The binder covered a mixed surface on a rhodanese domain-containing protein from Fischerella. Loops supplied exposed backbone and nonpolar proline and valine side chains, with positively charged arginines nearby. An 84-residue minibinder lay across this surface, mainly through its third and fourth helices.

Target sequence: MLDSVAHNLKSRLEFGQPGFTIVDVRDRSSYNIGHITGAVPIPLAELASRAKTAFHSKREIFVYGENDDQAAQATQILKEAGFAHVTEIKGGLSAWKSVGGATVEV

Starting binder sequence: MSPEEVLVEQRKVFKEQGFSKEFDKIIDYFDDEEKEEEKEKLVEDLRRKMPFTSELTKFFNKFMDIVYSENVTKKDALEILENN

The two are predicted to dock like this:
């Protein structure tokens, strides 16, 4: 069994434990084509300011991007902005799909 | 599940949970760039406050997809809600 963030999050959603928020930091056009169901679209350039407005600092946040480098940048930005619980979803949308996670696609 | 089904069901859920005013505000904020940050805050405050079961989480997440979709306009949402 693969031990991945995507697999663990999918399991948490299936068992009704929604105490987290998933943030998609890709550009809006990528989000519109397809994304993790329920993900909040906040492009990387706007992330620090919009996240502070939208989320409480103790909210458990999971981020994904176009690639793992973008997701790592997003994670660092959020941690520097004061968010206590930020975790990268390595493999992003592709990893989410591979474990059977629900998506929205055009 | 169609956008029609999601909007109608989520309105019912919000009403049952005591959040009808918040639902109306979210709909009012569709297509309003000046209210995007307020919409984000309102939705995330609801995510924190709502008593989530597996079913409520599914509906809320699908509602989020509509709220942030550029494929459903305020006009579309109001027409759906007025006809259901």
């Amino acid at each position: 069994m693969l031990d991945s963030v995507a697999h663990n999050l999918k399991s948490r959603l299936e068992f009704g434990q929604p105490g987290f928020t998933i943030v998609d930091v890709r550009d809006r056009s990528s989000y519109n084509i397809g994304h993790i169901t329920g993900a909040v679209p906040i492009p990387l350039a706007e992330l620090a300011s919009r996240a502070k407005t939208a989320f409480h600092s103790k909210r458990e946040i999971f981020v994904y991007g176009e690639n793992d480098d973008q997701a790592a940048q997003a994670t660092q930005i959020l941690k520097e902005a004061g968010f206590a619980h930020v975790t990268e979803i390595k493999g992003g949308l592709s990893a989410w799909k591979s474990v059977g996670g629900a998506t929205v696609e055009v | 599940m169609s956008p029609e089904e999601v909007l109608v069901e989520q309105r019912k859920v919000f009403k049952e949970q005591g959040f009808s005013k918040e639902f109306d505000k979210i709909i009012d904020y569709f297509d309003d760039e000046e209210k995007e940050e307020e919409k984000e805050k309102l939705v995330e405050d609801l995510r924190r406050k709502m008593p989530f079961t597996s079913e409520l989480t599914k509906f809320f997440n699908k509602f989020m997809d509509i709220v942030y979709s550029e494929n459903v306009t305020k006009k579309d949402a109001l027409e759906i809600l007025e006809n259901n």

All structures were computed, so every effect on binding is a prediction rather than a measurement. Each variant was built from and compared with the working design, the best sequence up to that point.

## Variant 1: position 44

The substitution p.Glu44Asn was predicted to impair binding. From helix 3, the glutamate had hydrogen-bonded to target Thr21 and rested against target Phe55. Shorter, neutral asparagine may have served this site less well, although the model could not place it reliably.

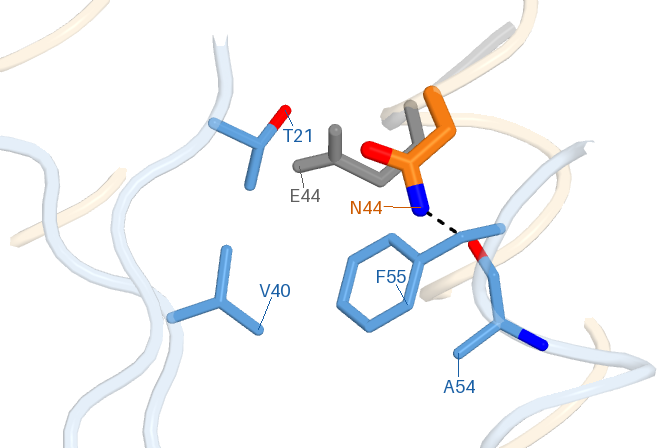
Binder p.Glu44Asn near target Thr21 and Phe55, with the old side chain gray, the new one orange and target residues blue. Dashes in these pictures mark polar contacts in a single prediction; the text counts only contacts that most of the models share.

## Variant 2: positions 37 and 52

Combining p.Glu37Ile and p.Phe52Ala made binding much less likely, by the model. Binder Glu37 had contacted target Thr53, while the loop residue Phe52 had lain against target Pro18. No dependable pose emerged. Aromatic rings pair well with proline, but either substitution could have been responsible.

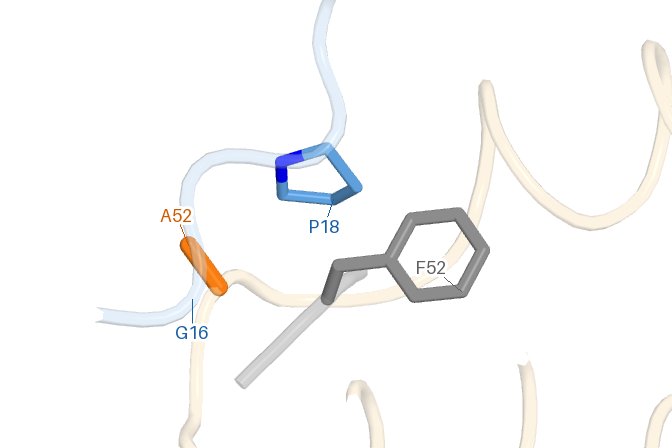
Binder p.Phe52Ala beside target Gly16 and Pro18.

## Variant 3: position 70

With p.Glu70Lys, predicted binding was impaired and the pose became uncertain. This loop glutamate had touched target Arg28 and hydrogen-bonded to target Asn32. Lysine plausibly introduced repulsion beside the arginine.

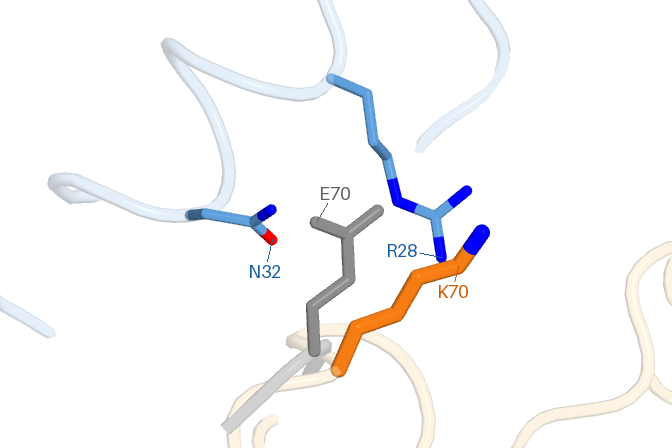
Binder p.Glu70Lys with target Arg28 and Asn32.

## Variant 4: position 68

In helix 4, p.Tyr68Lys was predicted to impair binding severely. Tyrosine had nestled against target Tyr31, Val40 and Pro41, its backbone hydrogen-bonding to target Arg28. The new arrangement was unresolved, but a flexible, charged chain probably could not replace the broad ring.

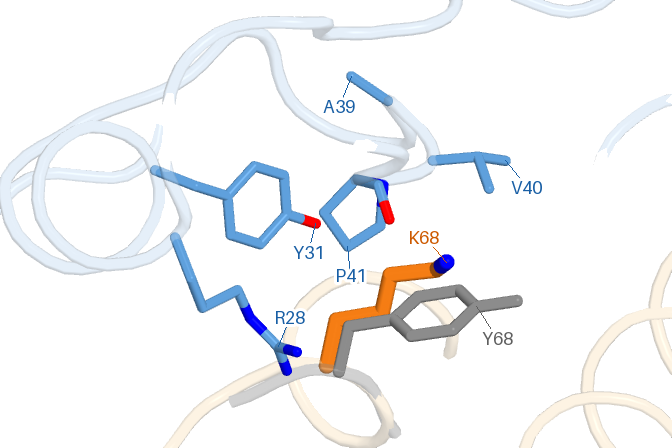
Binder p.Tyr68Lys, overlaid on the earlier pose, with target Arg28, Tyr31, Val40 and Pro41.

## Variant 5: position 62

The model rated p.Lys62Glu less likely to bind and gave it no reliable placement. The helix 4 lysine had only grazed target Thr37, so contacts did not explain the result.

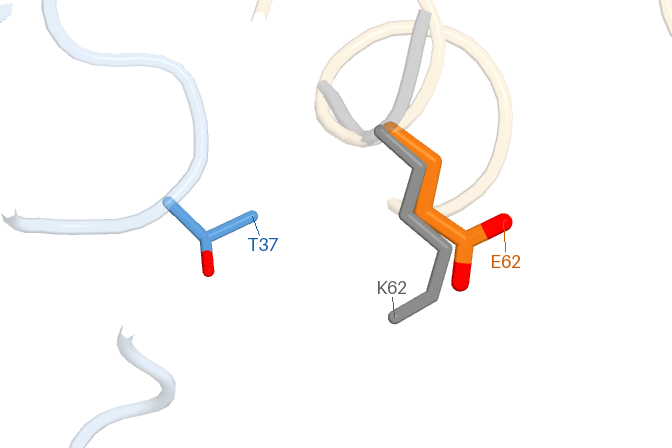
Binder p.Lys62Glu near target Thr37.

## Variant 6: positions 44, 69 and 70

Together, p.Glu44Leu, p.Ser69Gln and p.Glu70Ser greatly impaired predicted binding, leaving the pose in doubt. The glutamates had hydrogen-bonded to target Thr21 and Asn32, whereas the serine had merely brushed target Arg28. Losing those bonds was a plausible cause, though individual effects were inseparable.

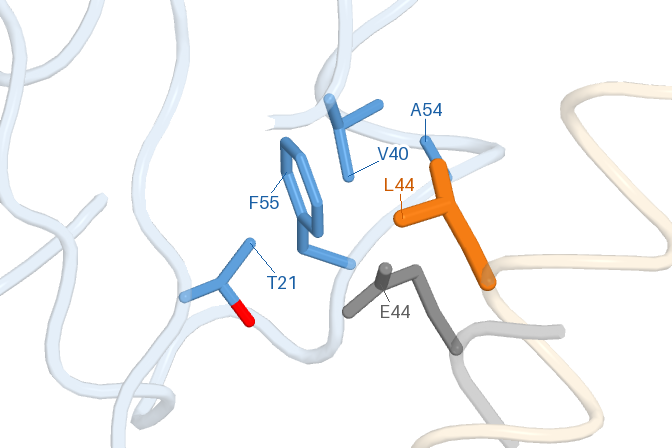
Binder p.Glu44Leu among target Thr21, Val40, Ala54 and Phe55.

## Variant 7: position 47

Binding was far less likely with p.Arg47Val, by the model. Despite lying near the like charge of target Arg59, this helix 3 arginine had hydrogen-bonded to target Thr21 and the backbone of target Gly38. Valine's side chain offered neither reach nor hydrogen-bond donors, perhaps explaining why no convincing complex formed.

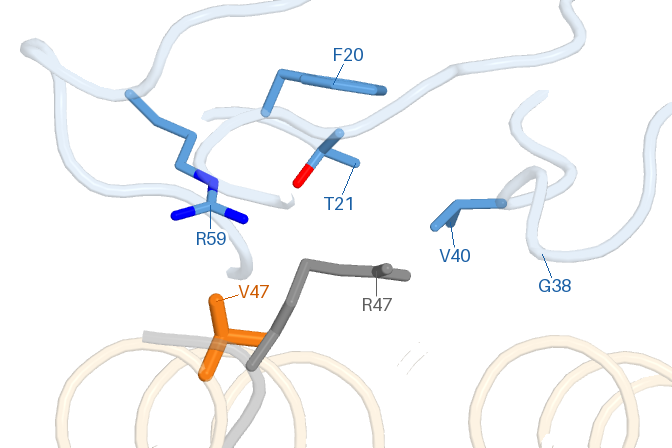
Binder p.Arg47Val, overlaid on the earlier pose, with target Thr21, Gly38 and Arg59.

## Variant 8: positions 54 and 68

The pair p.Ser54Lys and p.Tyr68Phe left predicted binding essentially unchanged. Lysine leaned against target Glu14. Phenylalanine lost contact with target Val40 but retained target Tyr31, Pro41 and the backbone bond to target Arg28, suggesting that the ring mattered more than its hydroxyl. The starting sequence remained the working design.

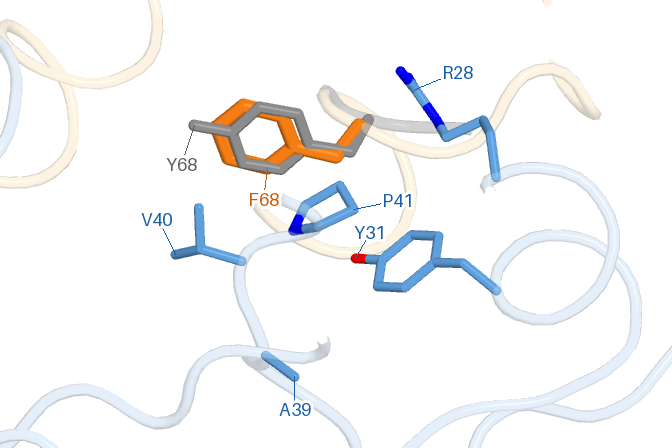
Binder p.Tyr68Phe with target Arg28, Tyr31, Val40 and Pro41.

## Variant 9: position 40

In helix 3, p.Glu40Leu was predicted to improve binding. Glutamate had formed a salt bridge with target Arg50; leucine instead fitted against target Val40, Ile42, Arg50 and Ala54. Binder Glu36 also lost its bridge to that arginine. Covering nonpolar surface apparently outweighed both ion pairs, which often contribute little when exposed to water. The substitution entered the working design.

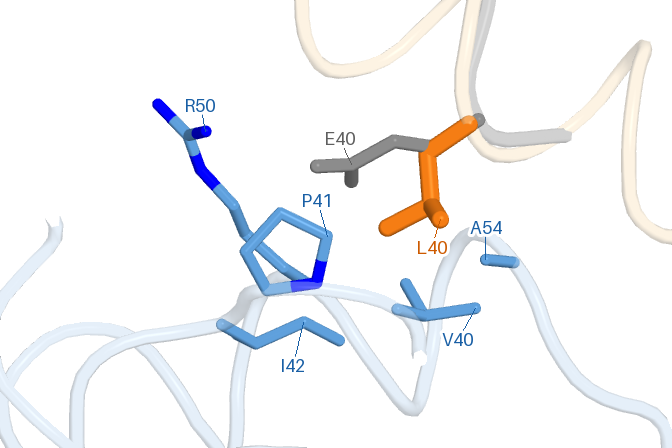
Binder p.Glu40Leu among target Val40, Ile42, Arg50 and Ala54.

## Variant 10: positions 48, 52 and 64

A variant carrying p.Arg48Asp, p.Phe52Leu and p.Met64Ala was more likely to bind, by the model. Aspartate formed a salt bridge with target Arg59, which the like-charged arginine had scarcely touched. Leucine loosened the contact with target Pro18, and alanine skimmed target Gly38 where methionine had had no steady partner.

Elsewhere, binder Glu37 gained a bridge to target Arg50, while binder Leu40 slipped off target Ile42. Charge matching at position 48 was an appealing explanation, but was never isolated. All three substitutions were kept.

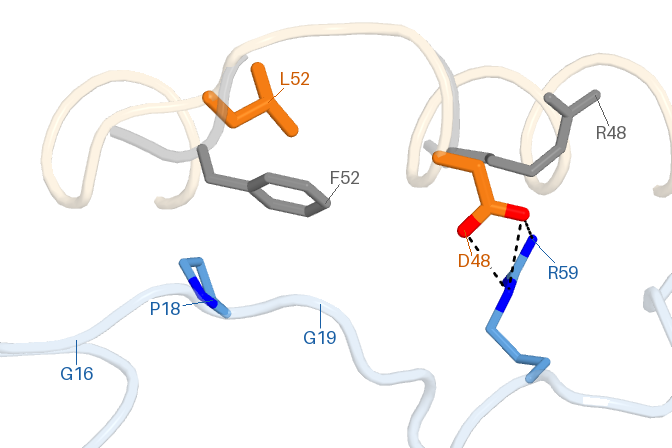
Binder p.Phe52Leu and p.Arg48Asp with target Pro18 and Arg59.

## Variant 11: position 37

Predicted binding improved with p.Glu37Thr. This helix 3 position traded its salt bridge with target Arg50 for packing against target Thr53. Binder Glu36 now paired with target Arg28 and Arg50, and binder Leu40 regained target Ile42. The smaller residue may have let its neighbors settle more favorably, and it was carried forward.

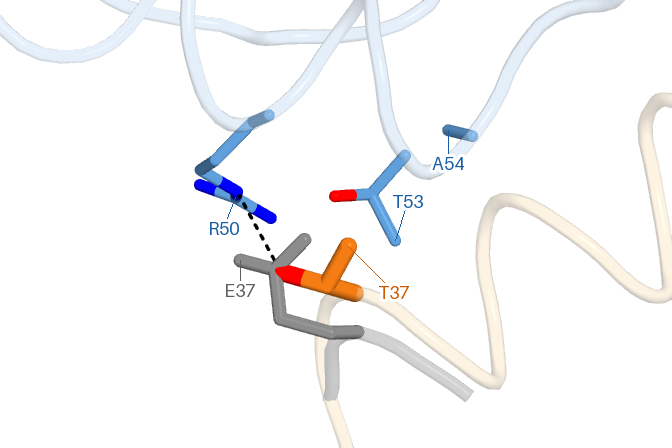
Binder p.Glu37Thr beside target Arg50, Thr53 and Ala54.

## Variant 12: positions 52 and 54

Introducing p.Leu52Phe with p.Ser54Val was predicted to improve binding greatly. Phenylalanine restored packing against target Pro18. In helix 4, valine exchanged serine's hydrogen bonds to the backbone of target Leu13 and Glu14 for packing against target Glu14 and Phe15. Binder Arg47 also gained a bond to the backbone of target Pro18. Fuller nonpolar coverage probably helped, though neither substitution could be credited alone. Both joined the working design.

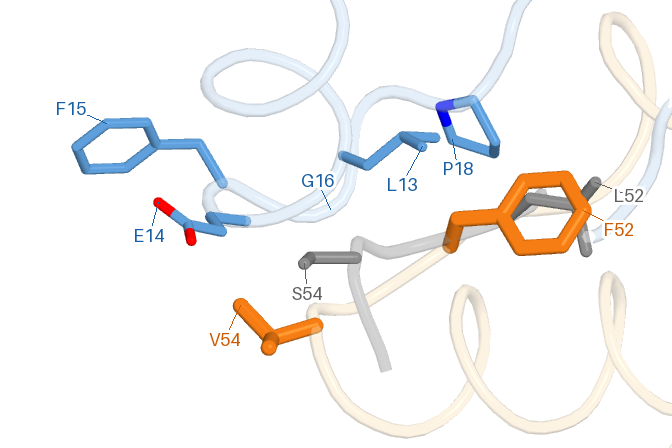
Binder p.Ser54Val and p.Leu52Phe with target Leu13, Glu14, Phe15 and Pro18.

## Variant 13: position 41

By the model, p.Lys41Leu made binding much less likely. Leucine kept this helix 3 position's contact with target Ala54 and added target His56. However, binder Asp45 lost its salt bridge with target Arg59, and binder Arg47 lost its bond to target Pro18 while approaching that same arginine. The local gain seemingly disturbed polar contacts farther along the helix.

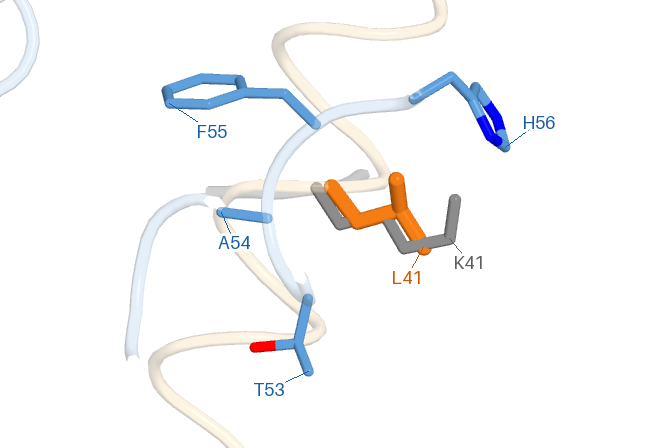
Binder p.Lys41Leu near target Ala54 and His56.

## Variant 14: position 61

The substitution p.Asn61Gln sharply impaired predicted binding. From helix 4, asparagine had rested on target Gly38. Glutamine kept that contact and hydrogen-bonded to the backbone of target Thr37, but binder Asp45 lost its bridge to target Arg59 as binder Glu44 gained one. The longer side chain may have shifted the overall fit.

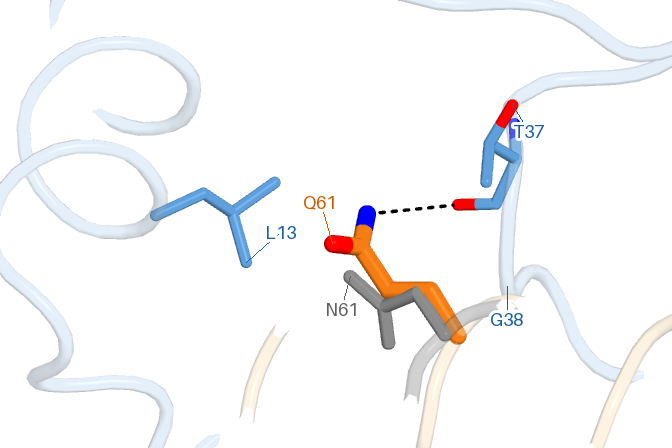
Binder p.Asn61Gln beside target Leu13, Thr37 and Gly38.

## Variant 15: positions 48, 64 and 65

With p.Asp48Asn, p.Ala64Gln and p.Asp65Phe, the model found binding far less likely and produced no trustworthy pose. Binder Asp48 had paired with target Arg59, and binder Asp65 had hydrogen-bonded to target His35, Thr37 and the Gly38 backbone. Removing these carboxylates, or adding bulk where alanine had skimmed target Gly38, could each have contributed.

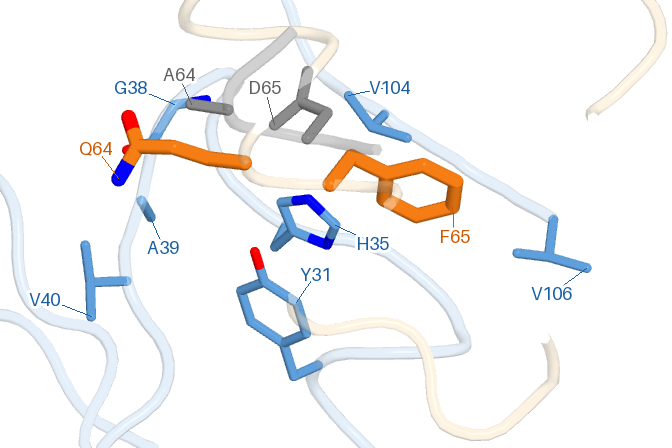
Binder p.Asp65Phe and p.Ala64Gln with target Tyr31, His35, Gly38 and Val104.

## Variant 16: positions 30 and 61

Pairing p.Phe30Met with p.Asn61Gln was predicted to impair binding strongly. Binder loop position 30 made no lasting target contact before or after. Glutamine still touched target Gly38, but binder Glu44 lost its hydrogen bond and packing with target Thr21. Given variant 14, glutamine alone could have accounted for the decline.

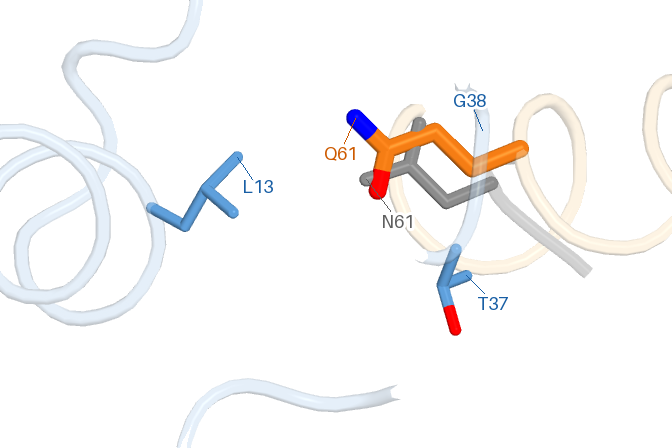
Binder p.Asn61Gln in this variant, with target Leu13, Thr37 and Gly38.

## Variant 17: position 44

The model judged p.Glu44Asp much less likely to bind. Aspartate retained target Thr21 and Phe55 and added a salt bridge with target Arg59, but no longer reached target Val40. Binder Thr57 also lost target Leu13. Alongside the asparagine and leucine variants, this suggested a need for both glutamate's length and its polar tip.

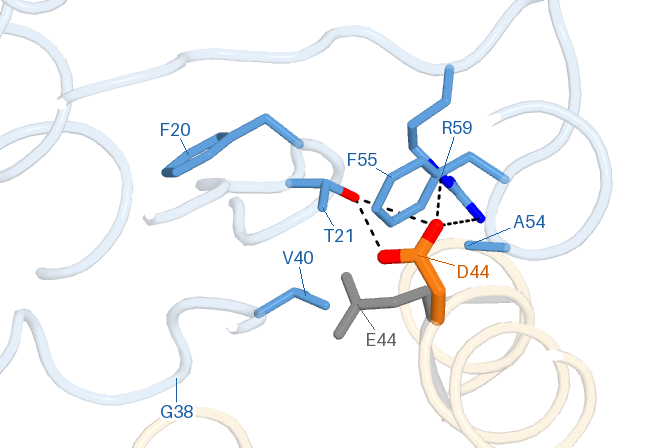
Binder p.Glu44Asp among target Thr21, Val40, Phe55 and Arg59.

## What the predictions favored

Variant 12 was the best design, far more likely to bind than the start, by the model. It carried p.Glu37Thr, p.Glu40Leu, p.Arg48Asp, p.Ser54Val and p.Met64Ala.

Final binder sequence: MSPEEVLVEQRKVFKEQGFSKEFDKIIDYFDDEEKETEKLKLVEDLRDKMPFTVELTKFFNKFADIVYSENVTKKDALEILENN

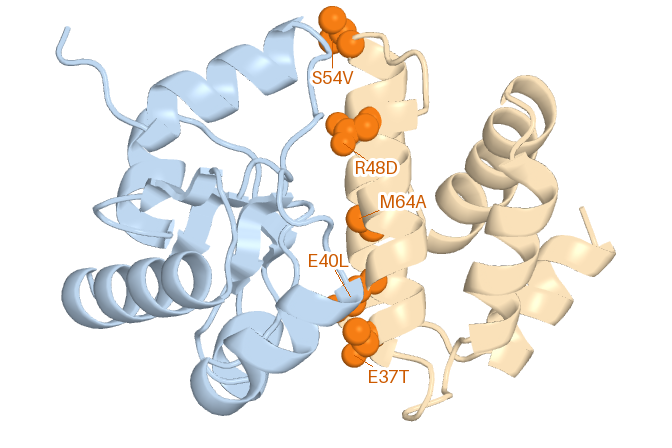
The final complex, with the target pale blue, the binder pale orange and side chains that differ from the start as orange spheres.

The predictions favored nonpolar side chains over the target's nonpolar patches: leucine at binder position 40 against target Val40 and Ile42, and an aromatic ring at 68 against target Tyr31 and Pro41. Phenylalanine at 52 and valine at 54 were favored together, covering target Pro18 and Phe15.

Among the binder's polar residues, the model preferred compact Thr37, Lys41 over leucine, full-length Glu44 beside target Thr21, Arg47 bonding to target backbone, and short Asn61 over target Gly38. Acidic residues at 48, 65 and 70 suited target Arg59, His35 and Arg28, respectively, although 48 and 65 were only changed in combinations. The predictions argued against stripping the aromatic contacts, putting lysine at binder position 70, or assuming that conservative swaps at 44 and 61 were safe, even when they added a local bond.